# Side-chain changes in a minibinder against a bacterial target

The target is the bacterial Activator of Hsp90 ATPase homologue 1/2-like C-terminal domain-containing protein.

Target sequence: MASTGNDKGAPVATAMMMIRRPVADVFAAFVDPAITTKFWFSRGSARLQPGGTAQWFWDTYGVSATVNVLDFEPGARLRIEWGDPGAMTFVEWTFTALSPDRTFVRVVESGFRGDDKAVVARALDSTGGFNLLLAGAKAWLEHGIELALVPDHVPEDARHLV

Starting binder sequence: MVLAELEYKGGELQIWRSERGKYYAFYVSKDGEYFFYKITVISDDEVEVELMNVAEDEEQAKLAEELIEEIIEYMLQ

Predicted starting complex, target first:
């Protein structure tokens, strides 16, 4: 008995968005923290690169994550593992040029571990978070507007309400 | 998988194959500027190399073109 049984059809987090910008620009937004911090985490230690490692910080929430790049296809695909050692999950972005100025982004997080309730809760939470950051990315890339969706999701003085 | 790490004019050029079998290159200069390339293998004797991002000025555009030749040379050896 090598395993406890693998969950087929285990929950994943999935989010997607069409962004009206060239695929190279949309891809760069997730690689370069000078851009990513306009809509997602507040600080990144390094650009993502093939085989590289970075640390992402959400300073408003006092949390961070280690990021290891698993696959890197400019303008097409980015795959990472992230989190804390021993508890990492996988995130895969795919980028599809629908036209020269229209990019479809799909984000999938997988590999959640825990009992059934914990896995579902994590997948729901991440689905929400990824949709927020994609909306923020669209606002920034298309209009140059910082919506602050991630820090405003649950600000410190509203945490007692959740 | 990283296939090569090469120094060029003080920067580092990486060439790699993705999980889906496609070839790319990434260059980071000593000043932190970068170039991404898509590499398409046409035959044993021919590859195409496409710069995926925009060079900031004429000097960087020249460097980006020089790196295309370095990538081609590596891929065809």
């Amino acid at each position: 008995m090598a395993s406890t049984g693998n969950d087929k059809g285990a929950p994943v987090a999935t989010a997607m968005m069409m962004i009206r910008r060239p695929v190279a620009d949309v891809f760069a937004a997730f690689v370069d923290p000078a851009i990513t911090t306009k809509f997602w985490f507040s600080r990144g230690s390094a650009r993502l690169q093939p085989g590289g490692t970075a640390q992402w910080f959400w300073d408003t929430y006092g949390v961070s994550a280690t990021v290891n790049v698993l696959d890197f296809e400019p303008g097409a695909r980015l795959r990472i593992e992230w989190g804390d050692p021993g508890a990492m999950t996988f995130v895969e972005w795919t980028f599809t040029a629908l036209s020269p100025d229209r990019t479809f982004v799909r984000v999938v997080e997988s590999g959640f571990r825990g009992d059934d309730k914990a896995v579902v809760a994590r997948a729901l939470d991440s689905t929400g978070g990824f949709n927020l950051l994609l909306a923020g990315a669209k606002a920034w890339l298309e209009h140059g507007i910082e919506l602050a969706l991630v820090p405003d999701h649950v600000p410190e003085d509203a945490r007692h309400l959740v | 998988m990283v296939l090569a790490e090469l120094e060029y004019k003080g920067g580092e050029l990486q060439i790699w194959r993705s999980e889906r079998g496609k070839y790319y290159a990434f260059y980071v200069s000593k000043d932190g500027e970068y170039f991404f390339y898509k590499i398409t293998v046409i035959s044993d004797d021919e590859v195409e190399v496409e710069l995926m991002n925009v060079a900031e000025d004429e000097e960087q555009a020249k460097l980006a073109e020089e790196l295309i030749e370095e990538i081609i040379e590596y891929m065809l050896q």

All structures and binding outcomes here are computed predictions, not experimental observations.

## Trial 1: F36→D

F36→D puts an acid in place of an aromatic ring on the binder's fourth strand. The starting design has no reliable placement on the target, so F36's partners are unknown. The change is computed to be unfavorable. The variant also lacks a reliable placement, and the start remains the running best.

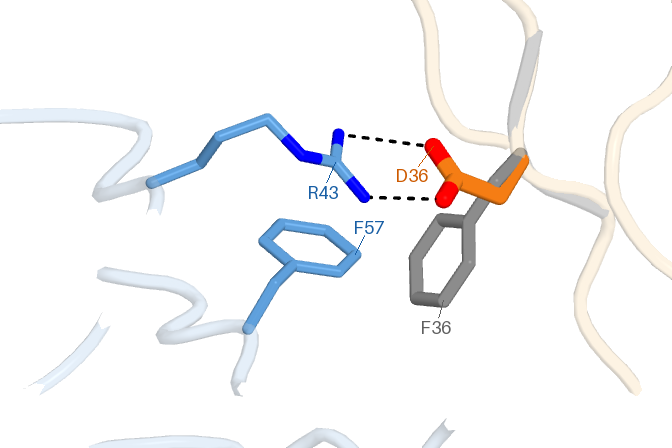
F36→D near target R43 and F57, with the old binder overlaid on the new pose (old side chain gray, new orange, target residues blue). Only one of the repeated predictions is pictured each time, with dashes for its possible hydrogen bonds; the description keeps to bonds found in a majority of the models.

## Trial 2: R20→Y and Y24→R

The binder's loop residue R20 becomes tyrosine and its third-strand Y24 becomes arginine, neither having known contacts. The pair is computed to be unfavorable. No dependable complex emerges to explain why.

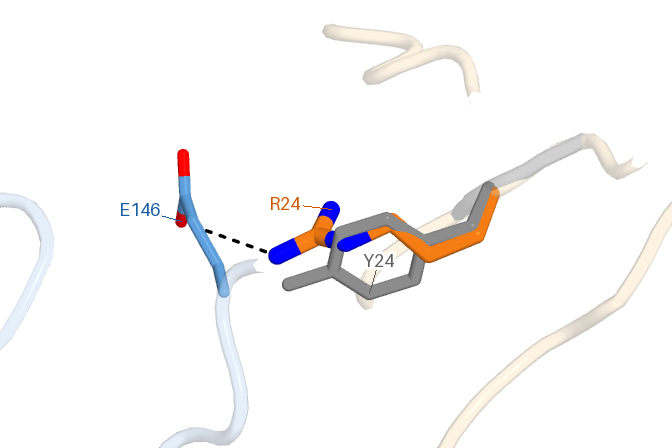
Y24→R near target E146, with the old binder overlaid on the new pose.

## Trial 3: R20→D and Y34→W

R20→D reverses a binder loop charge, while Y34→W enlarges a fourth-strand ring. Their earlier partners are unknown. Together they are computed to be unfavorable, and the binder's position stays uncertain.

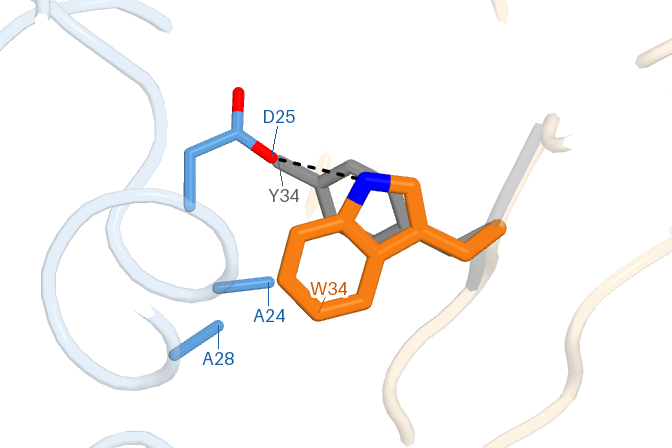
Y34→W near target A24, D25 and A28, with the old binder overlaid on the new pose.

## Trial 4: R20→E and F36→E

Glutamate replaces both R20 and F36 in the still unplaced starting binder. The result is computed to be unfavorable, again without trustworthy contacts to interpret.

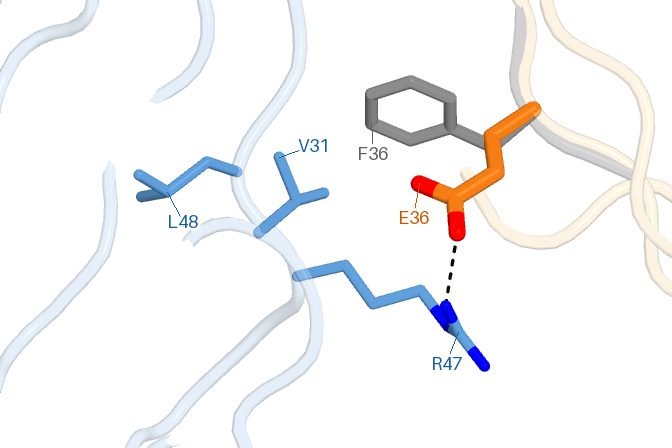
F36→E near target V31, R47 and L48, with the old binder overlaid on the new pose.

## Trial 5: L51→F and D57→N

L51→F adds a ring to the binder's fifth strand, and D57→N neutralizes a loop acid. Neither old residue has known partners. The combination is computed to be favorable and becomes the running best. The binder now has a credible placement, yet neither new residue consistently touches the target. The effect may be indirect and cannot be assigned to either change alone.

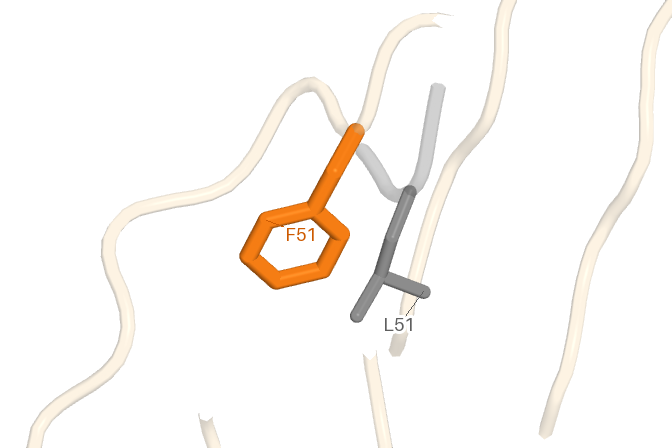
L51→F, with no target residue close enough to draw.

## Trial 6: W16→Y

Tyrosine replaces the binder's second-strand W16, which rests against target P50, F72 and P74 and hydrogen-bonds to the F72 backbone. This is computed to be strongly unfavorable. The placement becomes unreliable, probably because the smaller ring cannot reproduce both the indole's broad nonpolar contact and its hydrogen-bond geometry.

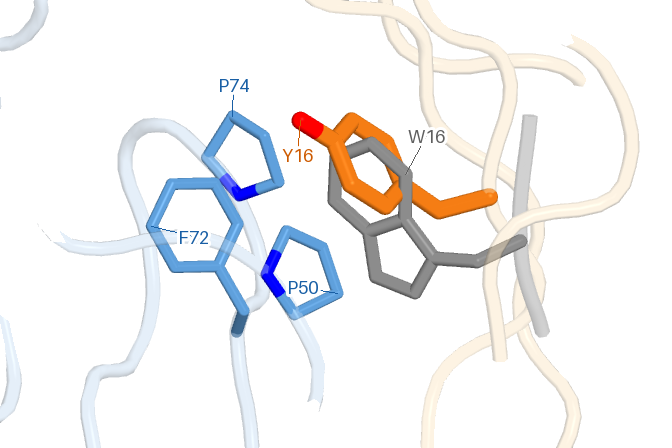
W16→Y beside target P50, F72 and P74.

## Trial 7: R20→H

Binder R20, which forms a salt bridge with target E73 while lying near the positive R77, becomes histidine. The change is computed to be strongly unfavorable, leaving no well-defined complex. Shorter and mostly neutral, histidine likely cannot sustain the bridge.

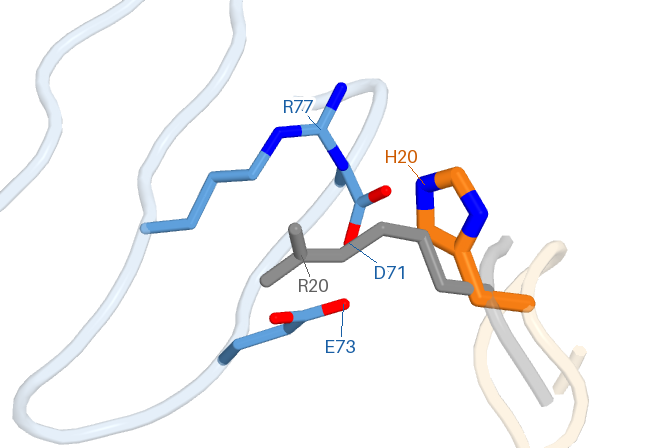
R20→H beside target D71, E73 and R77.

## Trial 8: E19→R

Arginine replaces the binder's loop residue E19, which forms salt bridges with target R77 and R79. E19 also lies against target D71, despite their like charges, and hydrogen-bonds to it through the backbone. The reversal is computed to be strongly unfavorable. The binder loses its defined position, plausibly because attraction to the arginines turns into repulsion.

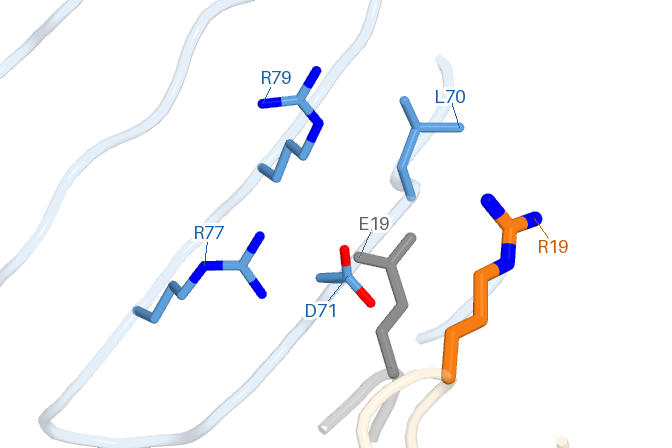
E19→R beside target L70, D71, R77 and R79.

## Trial 9: Y24→E and F36→I

Binder Y24, lying against target E73 and P74, becomes glutamate. Binder F36, touching target F27, A28 and P74, becomes isoleucine. Jointly the changes are computed to be strongly unfavorable, and no reliable placement remains. Losing aromatic cover around P74 or placing an acid beside E73 could be responsible, but these effects are not separated.

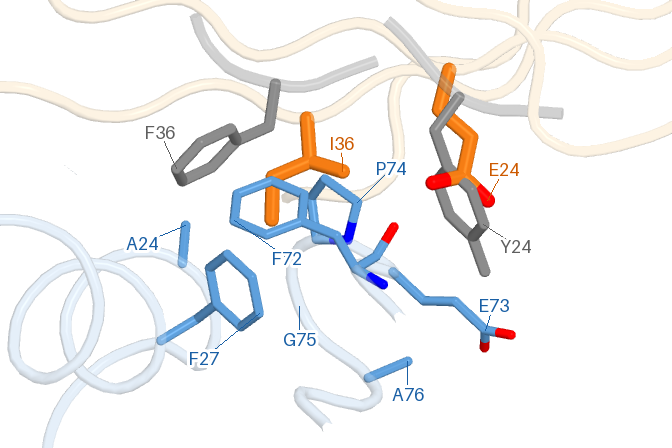
Y24→E and F36→I near target F27, F72, E73 and P74.

## Trial 10: R20→K

Lysine keeps the positive charge with which binder R20 pairs with target E73. The change is computed to be unfavorable, though less so than histidine. The complex becomes uncertain, suggesting that arginine's reach and flat guanidinium group matter alongside its charge.

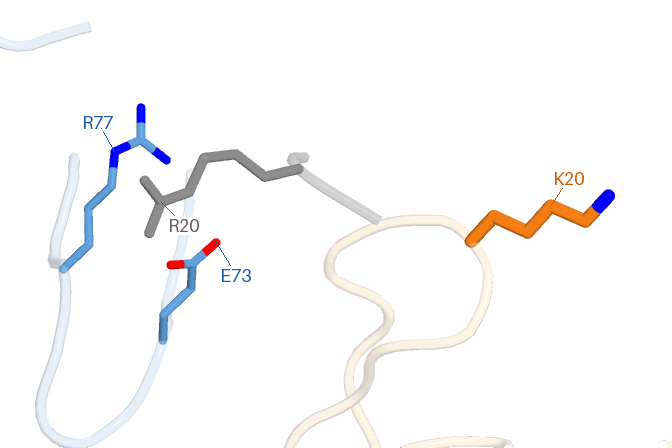
R20→K near target E73 and R77, with the variant overlaid on the earlier pose.

## Trial 11: E19→D and F36→R

E19→D shortens the binder acid that bridges target R77 and R79, while F36→R replaces the ring against target F27, A28 and P74. This pairing is computed to be strongly unfavorable. The binder can no longer be placed reliably, perhaps owing to lost reach, a charge on a nonpolar patch, or both.

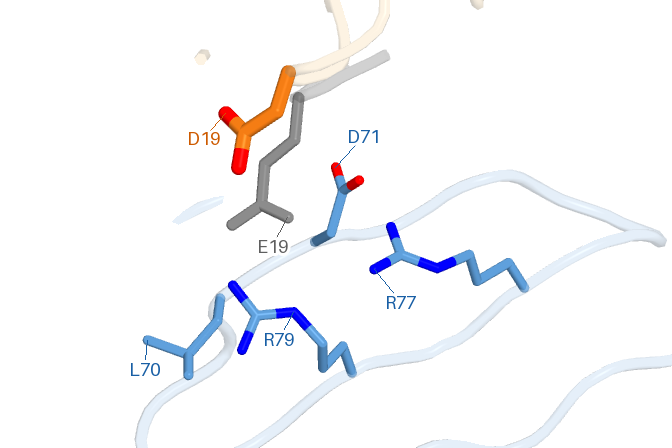
E19→D near target D71, R77 and R79, with the variant overlaid on the earlier pose.

## Trial 12: V28→E

On the binder's third strand, V28 only grazes target R47. Changing it to glutamate is computed to be favorable, giving a new running best. E28 merely brushes target Q49, with no salt bridge to R47. Elsewhere, binder Y24 gains a hydrogen bond to target E73, while binder V2 and F26 lose contact with target P50 and F72, respectively. These mixed shifts do not clearly explain the gain.

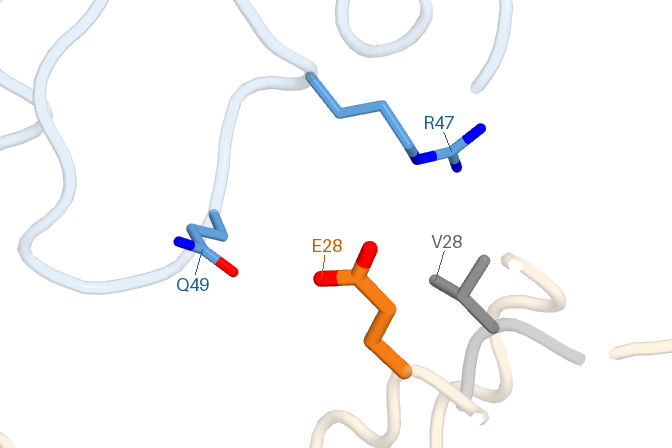
V28→E beside target R47 and Q49.

## Trial 13: F26→M

Methionine replaces the binder's third-strand F26, which sits against target Q49 and P50. The change is computed to be strongly favorable and is carried forward. M26 keeps the Q49 contact, binder V2 regains target P50, and binder Y24 loses its hydrogen bond to target E73. A flexible side chain may let the sheet settle better than a rigid ring does.

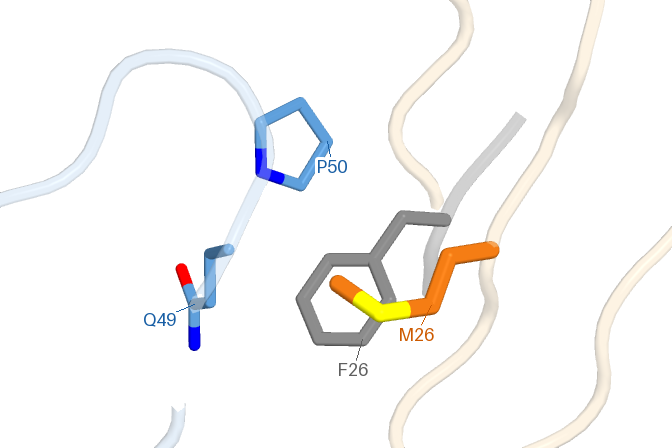
F26→M beside target Q49 and P50.

## Trial 14: K22→S

Binder K22, on the third strand, makes only glancing contact with target E73. Serine here is computed to be roughly neutral, so the running best keeps lysine. S22 has no persistent target contact, suggesting that this position contributes little.

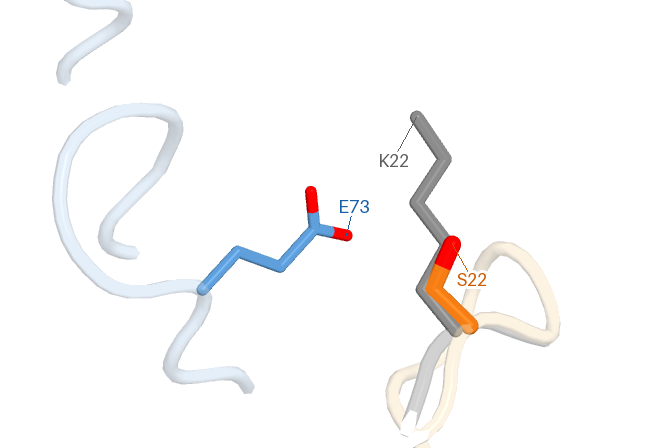
K22→S beside target E73.

## Trial 15: F36→R

Binder F36, now resting on target F72 and P74, becomes arginine with no accompanying change. Alone, this is computed to be strongly unfavorable. The placement turns uncertain, likely because a charged group is costly to bury against these nonpolar residues.

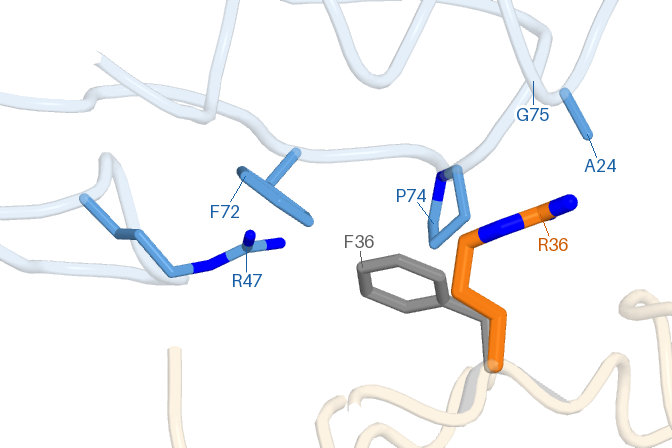
F36→R near target A24, R47, F72 and P74, with the variant overlaid on the earlier pose.

## Trial 16: E19→D and R20→N

Both changes shorten binder loop residues: E19, paired with target R77 and R79, and R20, paired with target E73. The outcome is computed to be unfavorable. D19 retains the contacts with target D71 and N20 hydrogen-bonds to E73, but the loop's salt bridges disappear. That loss is the likely cost, though each change's share is unknown.

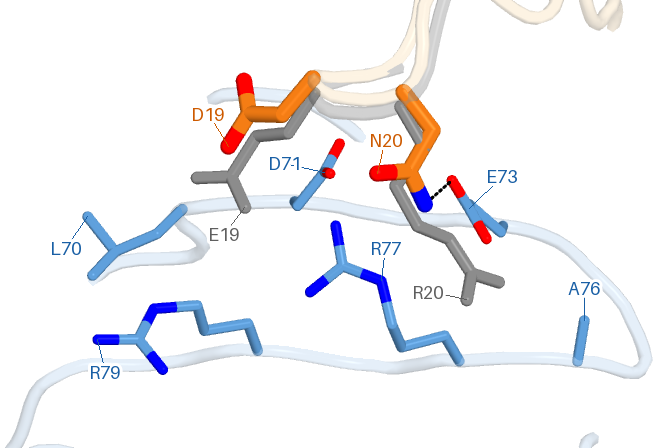
E19→D and R20→N beside target D71, E73, R77 and R79.

## Trial 17: E28→V

Binder E28, lightly touching target Q49, returns to valine. The reversion is computed to be favorable and joins the running best. V28 now lies against target R47. Binder E12 gains a salt bridge to R47, binder Q14 hydrogen-bonds to Q49, and binder M26 reaches target F72 as F36 leaves it. Since the opposite change is favored alongside F26, the preference at position 28 appears to depend on its strand neighbor.

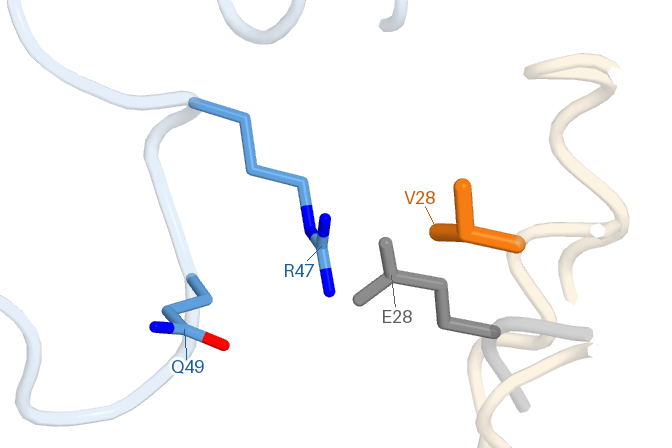
E28→V beside target R47 and Q49.

## Trial 18: E12→K

Lysine replaces E12, the binder's second-strand partner for target R47. This charge reversal is computed to be unfavorable. K12 hydrogen-bonds to target Q49 and binder Y34 to R47, but these bonds apparently do not repay the lost salt bridge.

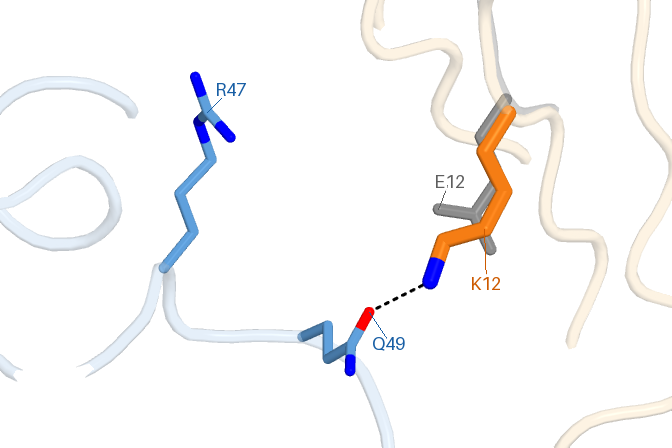
E12→K beside target R47 and Q49.

## What the target wants from a binder

The overall best design, from trial 17, carries F26→M, L51→F and D57→N and is computed to be far more favorable than the start.

Final binder sequence: MVLAELEYKGGELQIWRSERGKYYAMYVSKDGEYFFYKITVISDDEVEVEFMNVAENEEQAKLAEELIEEIIEYMLQ

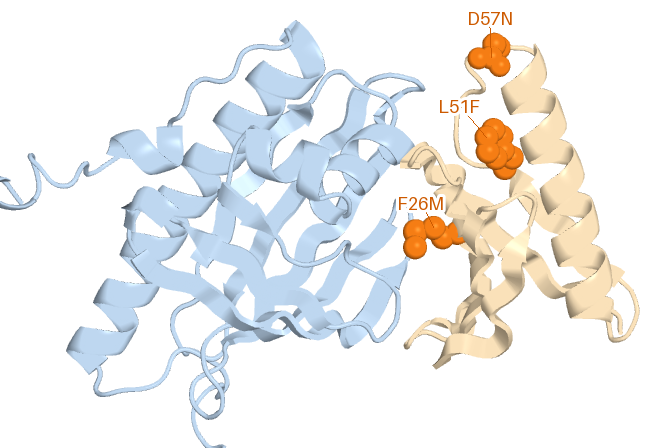
The final complex, with the target pale blue, the binder pale orange and side chains that differ from the start as orange spheres.

The predictions favor an aromatic binder face around target P74: tryptophan at 16, which also reaches target P50 and F72, phenylalanine at 36 and probably tyrosine at 24. Beside it they prefer flexible methionine to phenylalanine at 26 and, with that methionine present, valine at 28.

Around this core, they favor long, complementary charged residues: binder E19 for target R77 and R79, binder R20 for target E73, and binder E12 for target R47. They argue against shrinking W16, putting a charge at 36, shortening the loop pair at 19 and 20, or reversing the charges that form these salt bridges.